Editing an antibody Fv against a Sphingopyxis SH3b domain-containing protein

The target is an SH3b domain-containing protein from Sphingopyxis, possibly a single domain of it: MLSMTTALALAMQTAAVPAPPACPAGLAAGSARIWVYSAPSAGARKTAKLRPGSPLFICNANAGWLYVLYRDRRHSCPGTAAGLDLRYTSTCASGWLPRHRVAIVSR

The starting Fv, with heavy and light chains each numbered sequentially: VH: EVQLVESGGGLVQPGGSLRLSCAASGYNIRDNIQHWVRQAPGKGLEWVGMIMPKFSTTRFNPNFKDRFTISADTSKNTAYLQMNSLRAEDTAVYYCATDTKDTNSLDYWGQGTLVTVSS VL: DIQMTQSPSSLSASVGDRVTITCKSSQSLYIVHLQKNALAWYQQKPGKAPKLLIYWASSLQSGVPSRFSGSGSGTDFTLTISSLQPEDFATYYCQQNHSVPHTFGQGTKVEIK

Modelled complex:
């Protein structure tokens, strides 16, 4: 049974103004650097390498892979702990990571 | 009800500077993306750059990065294009445009302001 | 940077004709997380600002007549006017919004025959 606080929060999110679509915030997980892939496959071309703890935004999934958007030297990719607004995605770098290498932090 | 009005165009000598304004009404520029697009006489459209006022972040066409800056004053609901070191090839109509919906496209445009760079 | 190439550069047509304009990008415009192609079409009449017609390659902007349609995916896109009207004689531009810098095609001028 949902608590009164939880039910009210859900109602407020859906009743006032349509929330813009957003990708949840996350972090690159683990202790080693992580390759970013061009496709959701271990055989795909590696396009970048991220440090553990690198902020990222989770925008899609395919089986054991997550499609992430992120900031780098050439990409501003503005977002917050609440996520990345989909209108800003053209400013981001992107690619696929194994699901277990991504920790979700947006709640 | 959305309106964008550019101003500040005119005649300027090569090497000069000019600041264009884009006064917006009917929406809040803080929560949207403001763009500048130019069109030289008889030519096509060229994207100049954009500002995301919520994040104080700008992006530019590389051809303009070191000469042009984009800013916004959210209290006046106005975006600006500062142009320095102007050249004859910068002669164009300058439009402001906005992406106010999740179309990822320029859904509203101003009327444009003419900048002429000539001796 | 993504280059956008339109074809043809100009065309002549009569009222009532079906008109097709193509736009090719040097890279795919498909956005995985949106499952959409970041391609827009604009109409511009002399002395006027451009007007948005189509966004996401095939979505019709509010207030735009249904004779306008967009299609395509990846790198190849088409704007179609099913029955050309007198007010449709204009220049048409495609634009990619996939990656900064956003870029326009060179334009296609549609003239009365």
């Amino acid at each position: 049974m949902l608590s009164m606080t939880t039910a009210l929060a859900l109602a407020m999110q859906t009743a006032a103004v349509p929330a813009p679509p957003a990708c949840p915030a996350g972090l690159a997980a683990g202790s080693a650097r992580i390759w970013v892939y061009s496709a959701p496959s271990a055989g795909a071309r590696k396009t970048a390498k991220l440090r553990p703890g690198s902020p990222l935004f989770i925008c899609n999934a395919n089986a054991g892979w997550l499609y992430v958007l992120y900031r780098d030297r050439r990409h501003s990719c503005p977002g917050t702990a609440a996520g990345l607004d989909l209108r800003y995605t053209s400013t981001c770098a992107s690619g696929w990571l194994p699901r277990h290498r991504v920790a979700i932090v947006s709640r | 009800e959305v309106q964008l009005v550019e101003s500040g165009g005119g005649l300027v000598q090569p090497g000069g500077s000019l600041r264009l304004s884009c006064a917006a009404s009917g929406y809040n520029i803080r929560d949207n993306i403001q763009h500048w697009v130019r069109q030289a006489p008889g030519k096509g459209l060229e994207w100049v750059g954009m500002i995301m006022p919520k994040f104080s972040t700008t992006r530019f066409n590389p051809n303009f990065k070191d000469r042009f800056t984009i800013s916004a004053d959210t209290s006046k609901n106005t975006a600006y294009l500062q142009m320095n070191s102007l050249r004859a090839e910068d002669t164009a109509v300058y439009y402001c445009a906005t992406d106010t919906k999740d179309t990822n496209s320029l859904d509203y445009w101003g009327q444009g302001t003419l900048v002429t760079v000539s001796s | 940077d993504i280059q956008m190439t339109q074809s043809p550069s100009s065309l002549s047509a009569s009222v009532g004709d079906r008109v097709t304009i193509t736009c090719k990008s040097s890279q795919s415009l498909y956005i995985v997380h949106l499952q959409k192609n970041a391609l827009a079409w604009y109409q511009q009449k002399p002395g006027k600002a451009p007007k948005l017609l189509i966004y996401w390659a095939s979505s019709l902007q509010s207030g735009v007549p249904s004779r306008f349609s967009g299609s395509g995916s990846g790198t190849d896109f088409t704007l179609t006017i099913s029955s050309l009207q007198p007010e449709d004689f204009a220049t048409y531009y495609c634009q990619q919004n996939h990656s900064v810098p956003h870029t326009f095609g060179q334009g296609t001028k549609v003239e009365i025959k």

All structures and binding outcomes described here are computed, not measured.

1. The first candidate carries heavy I33G/R59Y. In the starting design, our first incumbent, Ile33 of CDR-H1 rests against target Arg87 and Tyr88, while Arg59 of CDR-H2 touches target Ser76 and hydrogen-bonds to the backbone of target Arg74. The candidate is far less likely to bind, by the model, and has no reliable pose. Glycine removes a hydrophobic side chain and tyrosine replaces a flexible charged one, so either edit could be responsible.

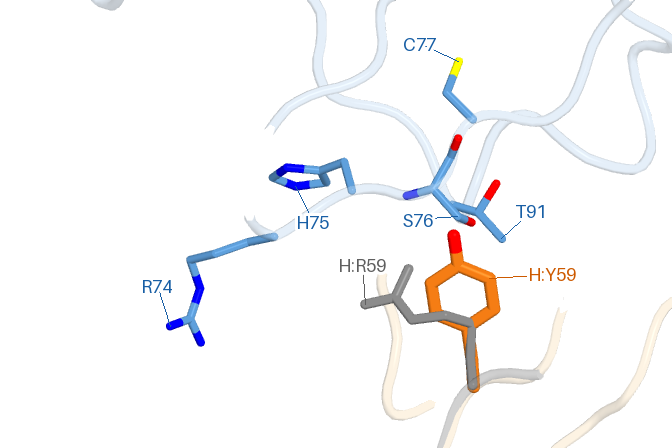
Heavy R59Y overlaid on the earlier pose, with the old side chain gray, the new one orange, and target residues including Arg74, Ser76 and Thr91 blue. Dashes in these pictures mark polar contacts in a single prediction; the text goes by what most predictions agree on, which may be fewer bonds.

2. Heavy D31W is paired with light H33Y. Heavy Asp31, in CDR-H1, hydrogen-bonds through its backbone to target Arg87; light His33, in CDR-L1, sits among target Cys59, Tyr67, Leu69 and Thr89. The pair comes out far behind in the prediction. No trustworthy complex emerges, but both replacements are bulkier, and the histidine's niche may lack room for tyrosine.

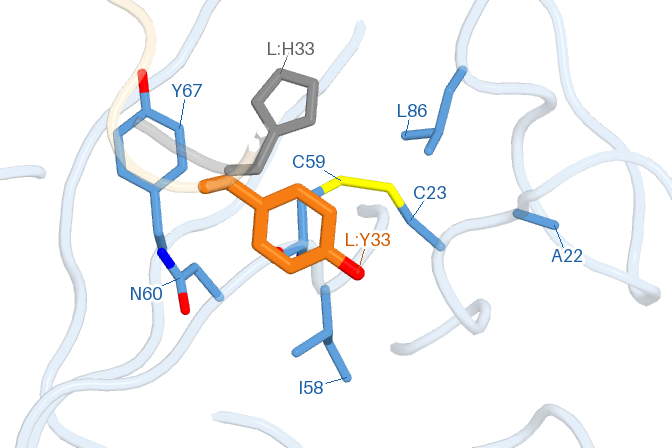
Light H33Y overlaid on the earlier pose, near target Cys59, Asn60, Tyr67 and Leu86.

3. The edits are heavy F55Y and light V32L. Heavy Phe55, in CDR-H2, lies against target Pro78 and Tyr88. Light Val32, in CDR-L1, touches target Tyr67 and Trp96, and its backbone hydrogen-bonds to target Asn60. The change is predicted to boost binding, and this candidate becomes the incumbent. In a shifted pose, heavy Tyr55 keeps the ring contacts, adds target Gly79 and hydrogen-bonds to target Asp85, which also forms a salt bridge with heavy Lys54. Light Leu32 touches only target Tyr67, to which light His33 now hydrogen-bonds. The added hydroxyl offers a plausible explanation, though the edits are not tested apart.

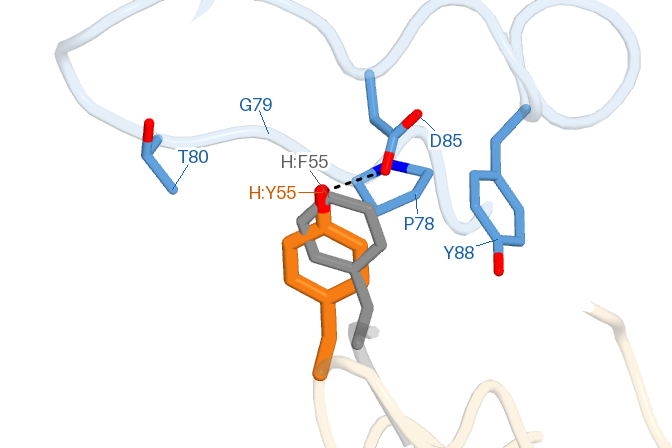
Heavy F55Y with target Pro78, Gly79, Asp85 and Tyr88.

4. Heavy Y55L comes with the reversion light L32V. Heavy Tyr55 contacts target Pro78, Gly79, Asp85 and Tyr88, and light Leu32 leans on target Tyr67. By the score, the result is far inferior, and its placement is uncertain. This sequence differs from the start only in having leucine for phenylalanine at heavy 55, which suggests that the target's proline and tyrosine prefer a flat ring to a branched aliphatic group.

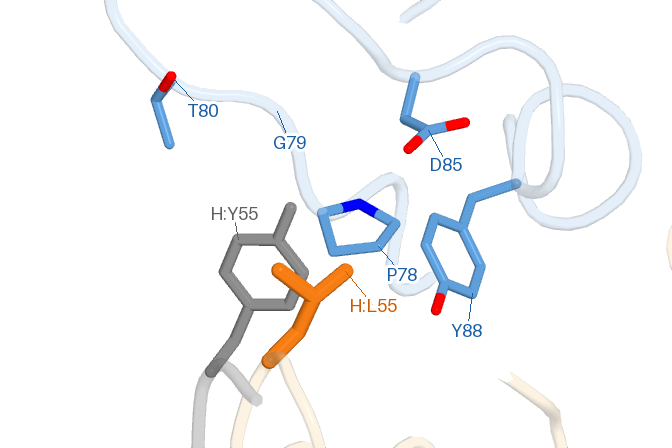
Heavy Y55L beside target Pro78, Asp85 and Tyr88.

5. This candidate combines heavy R59Y with light V100A. In the incumbent's pose, heavy Arg59 only grazes target Asp72, Arg73, His75 and Ser76, while light Val100 of CDR-L3 meets target Arg74 through packing and backbone hydrogen bonds. Predicted binding diminishes sharply, leaving no dependable pose. Alanine offers less packing surface, but R59Y also appears in candidate 1, so tyrosine may fit poorly there.

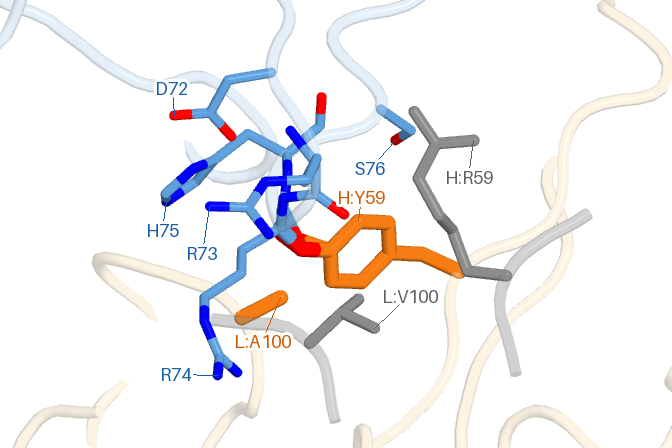
Heavy R59Y and light V100A along target Asp72 to Ser76.

6. Heavy D31E accompanies light H33Y. The backbone of heavy Asp31 still bonds to target Arg87; light His33 nestles against target Tyr67, Leu69 and Thr89, hydrogen-bonding to that tyrosine and the threonine's backbone. The model rates this candidate much less likely to bind and cannot place it reliably. Since aspartate to glutamate is a mild change, suspicion falls on H33Y, shared with candidate 2.

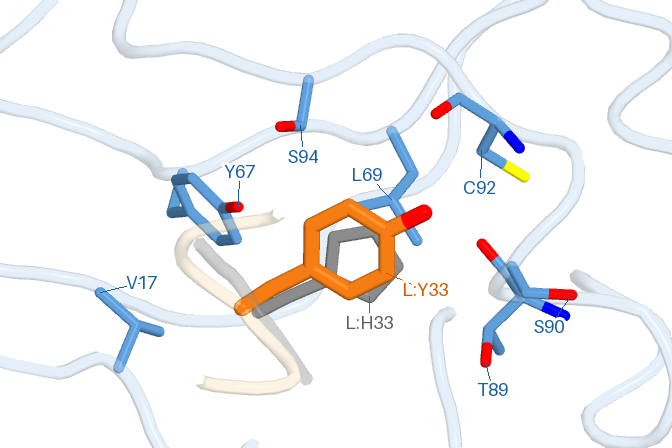
Light H33Y overlaid on the earlier pose, among target Tyr67, Leu69, Thr89 and Ser90.

7. Next come heavy Y55H and light L32I. Heavy Tyr55 spans target Pro78, Gly79, Asp85 and Tyr88, and light Leu32 touches target Tyr67. The prediction is about level, so the incumbent stays. The pose shifts: heavy His55 keeps target Pro78 and Tyr88, light Ile32 adds target Trp96, and the salt bridges to target Asp85 and Arg74 disappear. A smaller aromatic ring seems adequate, perhaps helped by new light-chain contacts with target Cys59 and Thr89.

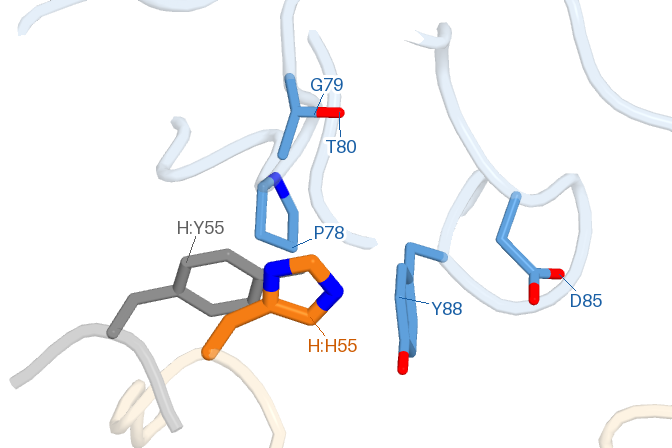
Heavy Y55H with target Pro78, Asp85 and Tyr88.

8. Prolines enter both chains through heavy K54P and light V100P. Heavy Lys54, in CDR-H2, pairs with target Asp85, and light Val100 bonds backbone to backbone with target Arg74. The candidate falls far behind in the prediction, without a credible pose. Proline has neither a charge nor a backbone NH, and it restricts loop shape, so it could disrupt either site.

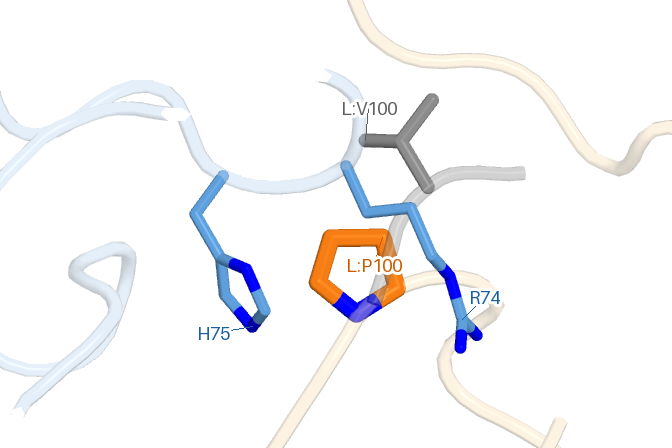
Light V100P beside target Arg74 and His75.

9. Light H33W/W56T alters neighboring loops. His33 packs and hydrogen-bonds at the patch formed by target Tyr67, Leu69 and Thr89, while Trp56 of CDR-L2 rests on target Ser90. This design is far inferior by the score, and its contacts cannot be read with confidence. A larger ring at light 33 again accompanies a steep drop, consistent with crowding, although losing light Trp56 may also matter.

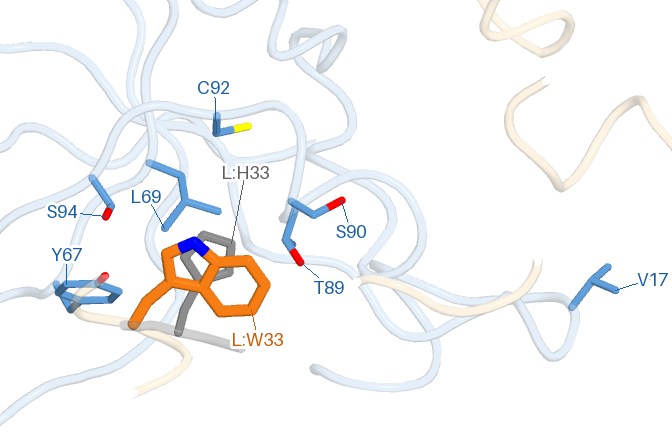
Light H33W among target Tyr67, Leu69, Thr89 and Ser90.

10. Both edits in heavy M52T/Y55T lie in CDR-H2. Met52 reaches target Ser76, Pro78, Tyr88 and Thr91; Tyr55 shares that proline and tyrosine and also contacts target Gly79 and Asp85. The edits are predicted to diminish binding greatly. No convincing pose forms, probably because short, polar threonines cannot cover the surface that methionine and an aromatic ring cover together.

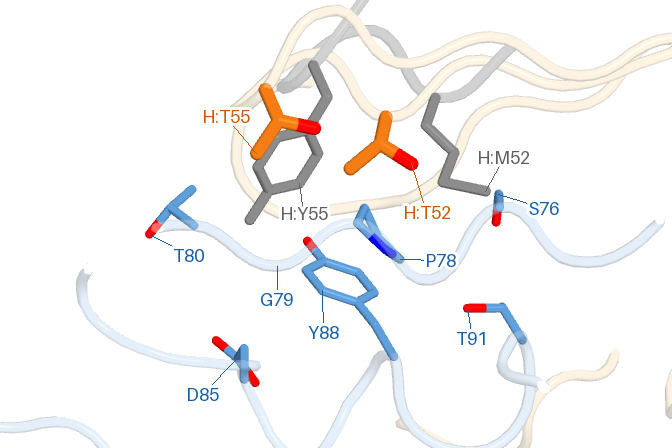
Heavy M52T/Y55T with target Ser76, Pro78, Asp85, Tyr88 and Thr91.

11. The candidate is heavy R59H/K101T. Arg59 brushes the target loop from Asp72 to Ser76, and Lys101 of CDR-H3 has no consistent target partner. It comes out far ahead in the prediction, and both edits pass into the new incumbent. The pose shifts, with heavy His59 fitting against target His75, Ser76 and Thr91 and hydrogen-bonding to the serine. Heavy Thr57 also reaches target Ser76, and light Ile31 and Leu32 gain target Thr89 and Asn60, respectively. Heavy Lys54 loses its salt bridge, and heavy Met52 some packing. A compact polar ring may suit this site better than a long arginine. Heavy Thr101 makes no lasting contact, but an indirect contribution remains possible.

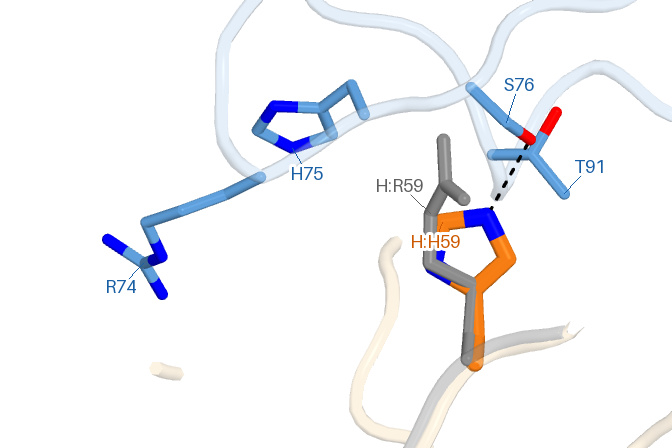
Heavy R59H, with the earlier binder overlaid on the candidate's pose, near target His75, Ser76 and Thr91.

12. Light L32I/L34D changes CDR-L1, where Leu32 now contacts target Asn60, Tyr67 and Trp96, and Leu34 meets target Leu86. By the model, binding becomes far less likely, and no pose is well supported. Isoleucine appears tolerated in candidate 7, albeit in another background, so the likelier cause is placing a charged aspartate against the target's nonpolar leucine.

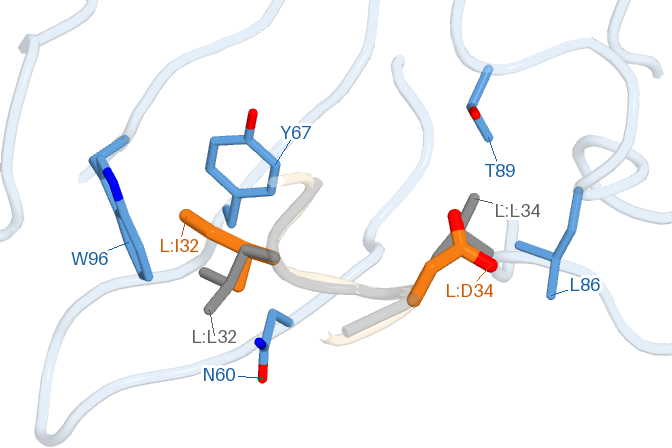
Light L32I/L34D with target Asn60, Tyr67, Leu86 and Trp96.

13. Heavy Y55R joins light S99H. Heavy Tyr55 now lies on target Pro78 and Tyr88, and light Ser99 of CDR-L3 skims target Ser90. The candidate is inferior by the score. Heavy Arg55 keeps both partners and hydrogen-bonds to the proline's backbone, while light His99 packs and bonds with target His75. However, light Asp1 loses its salt bridge to target Arg74, and light Leu32 leaves target Asn60. Arginine's flat end group may only partly substitute for a ring.

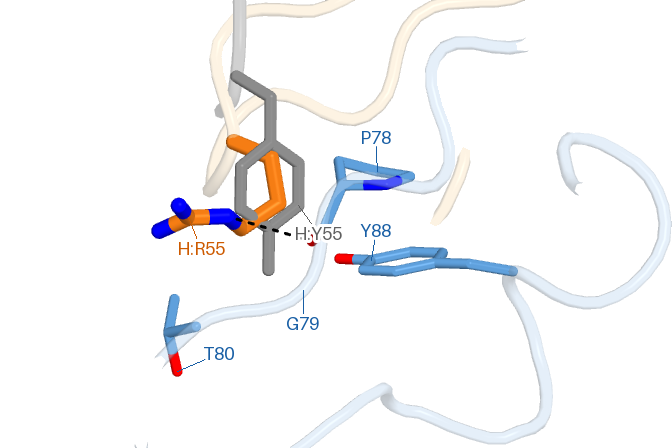
Heavy Y55R beside target Pro78, Gly79, Thr80 and Tyr88.

14. Heavy Y55W/H59L replaces the tyrosine on target Pro78 and Tyr88 and the histidine on target His75, Ser76 and Thr91. The prediction puts it far behind the incumbent, with no reliable arrangement of the complex. Leucine cannot reproduce histidine's side-chain hydrogen bond, and tryptophan may be too large for its site; the paired edits leave both explanations open.

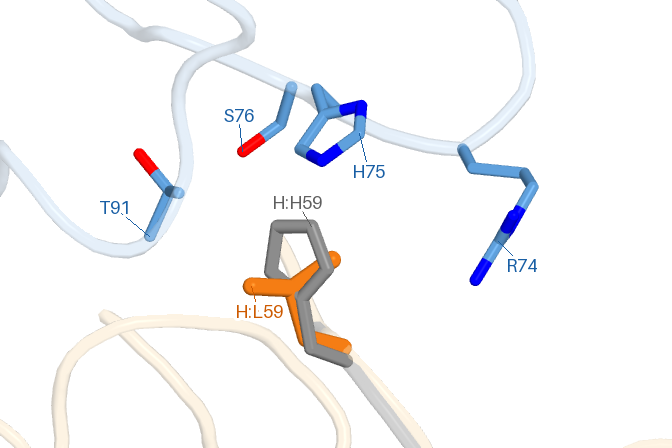
Heavy H59L overlaid on the earlier pose, near target His75, Ser76 and Thr91.

15. This candidate has heavy D99E and light N97S. Heavy Asp99, in CDR-H3, scarcely reaches target Arg87, and light Asn97, in CDR-L3, just brushes target Ser90. Predicted binding is essentially unchanged, and the incumbent is kept. Heavy Glu99 finds no stable partner and light Ser97 remains marginal, suggesting that these peripheral positions tolerate modest changes.

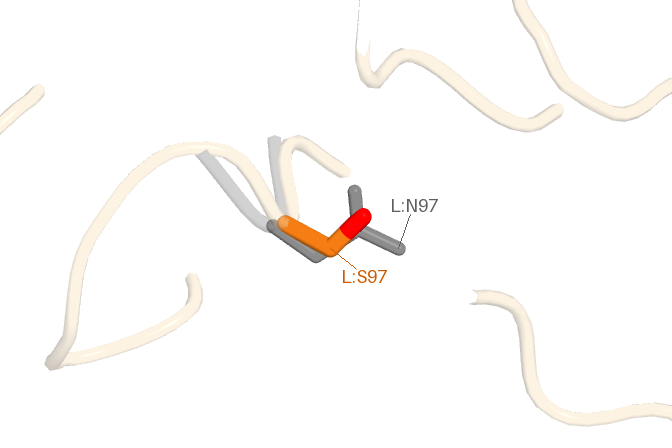
Light N97S, with no target residue near enough to draw.

16. Heavy N104D and light S99R each add a charge. Heavy Asn104, in CDR-H3, lightly touches target Arg87, as light Ser99 does target Ser90. Together they are predicted to diminish binding severely. Heavy Asp104 only grazes target Leu86 and Arg87, and light Arg99 hydrogen-bonds to target Ser94. Bonds to target Asp85 and Arg87 appear elsewhere, but heavy His59 loses its packing with target His75 and Ser76, and light Asp1 its salt bridge. Those losses plausibly outweigh the gains.

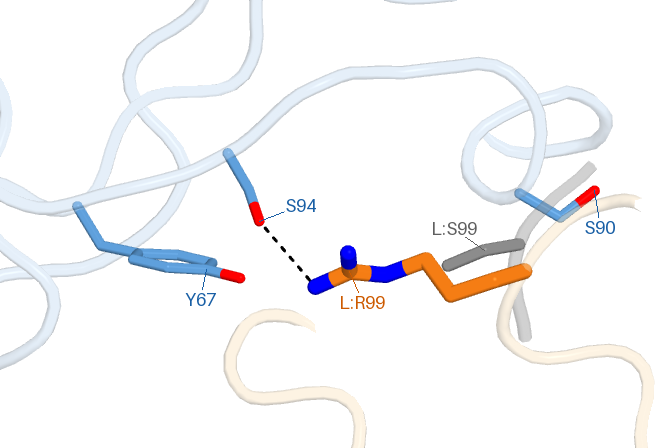
Light S99R with target Tyr67, Ser90 and Ser94.

17. Heavy N32D comes with light S99D. Heavy Asn32, in CDR-H1, hydrogen-bonds to target Arg87, and light Ser99 sits at the edge of target Ser90. By the score it is roughly a tie, so neither edit is adopted. Heavy Asp32 forms a salt bridge with target Arg87, and light Asp99 hydrogen-bonds to target His75. The cost of stripping water from the carboxylates may cancel the benefit.

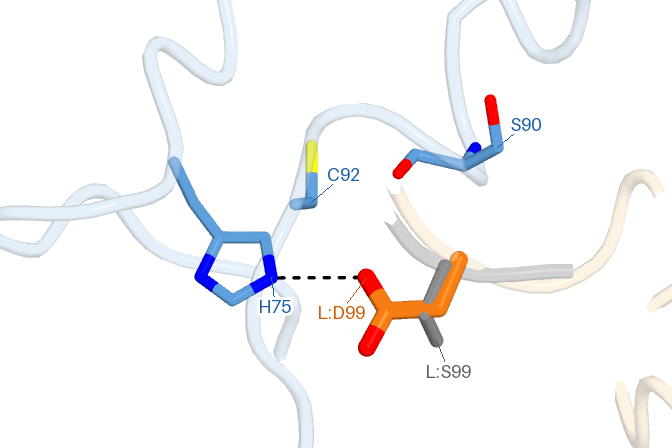
Light S99D near target His75, Ser90 and Cys92.

18. Heavy N104D is now combined with light L32V. Heavy Asn104 skirts target Arg87, while light Leu32 rests on target Asn60, Tyr67 and Trp96. The model finds the candidate less likely to bind, and the incumbent stands. Light Val32 keeps the same partners and heavy Asp104 has no persistent one, so the contacts do not explain the drop. N104D, shared with candidate 16, is a possible cause.

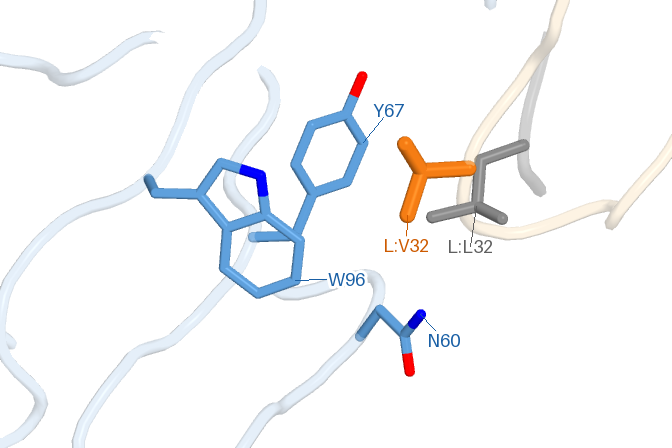
Light L32V with target Asn60, Tyr67 and Trp96.

The best design overall is candidate 11, carrying heavy F55Y/R59H/K101T and light V32L. It comes out far ahead of the start in the prediction, and its interface is modelled with moderate confidence.

Its sequence is: VH: EVQLVESGGGLVQPGGSLRLSCAASGYNIRDNIQHWVRQAPGKGLEWVGMIMPKYSTTHFNPNFKDRFTISADTSKNTAYLQMNSLRAEDTAVYYCATDTTDTNSLDYWGQGTLVTVSS VL: DIQMTQSPSSLSASVGDRVTITCKSSQSLYILHLQKNALAWYQQKPGKAPKLLIYWASSLQSGVPSRFSGSGSGTDFTLTISSLQPEDFATYYCQQNHSVPHTFGQGTKVEIK

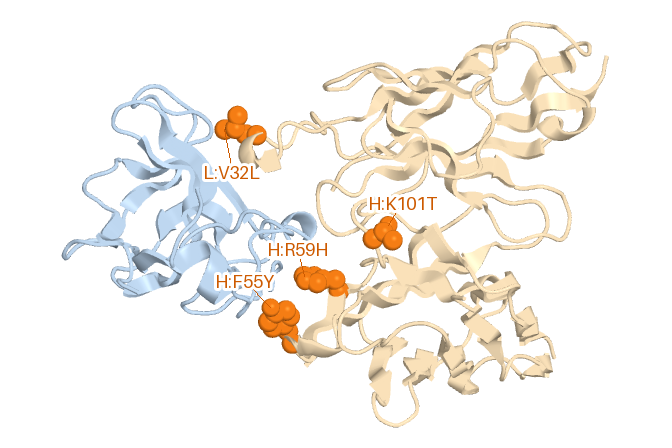
The whole final complex, with the target pale blue, the binder pale orange and side chains that differ from the start as orange spheres.

Because every candidate carries paired edits, the preferences at single positions are inferences. On the heavy chain, the predictions favor a medium-sized aromatic ring at 55 against target Pro78 and Tyr88: tyrosine, with histidine apparently comparable. Beside it, they favor keeping hydrophobic Ile33 and Met52 on target Tyr88, and a compact, hydrogen-bonding histidine at 59 facing target His75, Ser76 and Thr91. Target Arg87 is held by the backbone of heavy 31 and by asparagine or aspartate at heavy 32.

On the light chain, the predictions favor leucine or perhaps isoleucine at 32 against target Tyr67 and Trp96, histidine at 33 beside target Leu69 and Thr89, and a nonpolar residue at 34 on target Leu86. Light Val100 and His102 hydrogen-bond to target Ser90, the valine through its backbone, and framework Asp1 pairs with target Arg74.

The predictions argue against larger rings at light 33, tyrosine or leucine at heavy 59, nonaromatic residues and possibly tryptophan at heavy 55, and aspartate at light 34 or heavy 104. They also disfavor trimming hydrophobic contacts or putting prolines at contact positions, and extra polar bonds at the rim bring no predicted gain in the candidates that add them through light 99.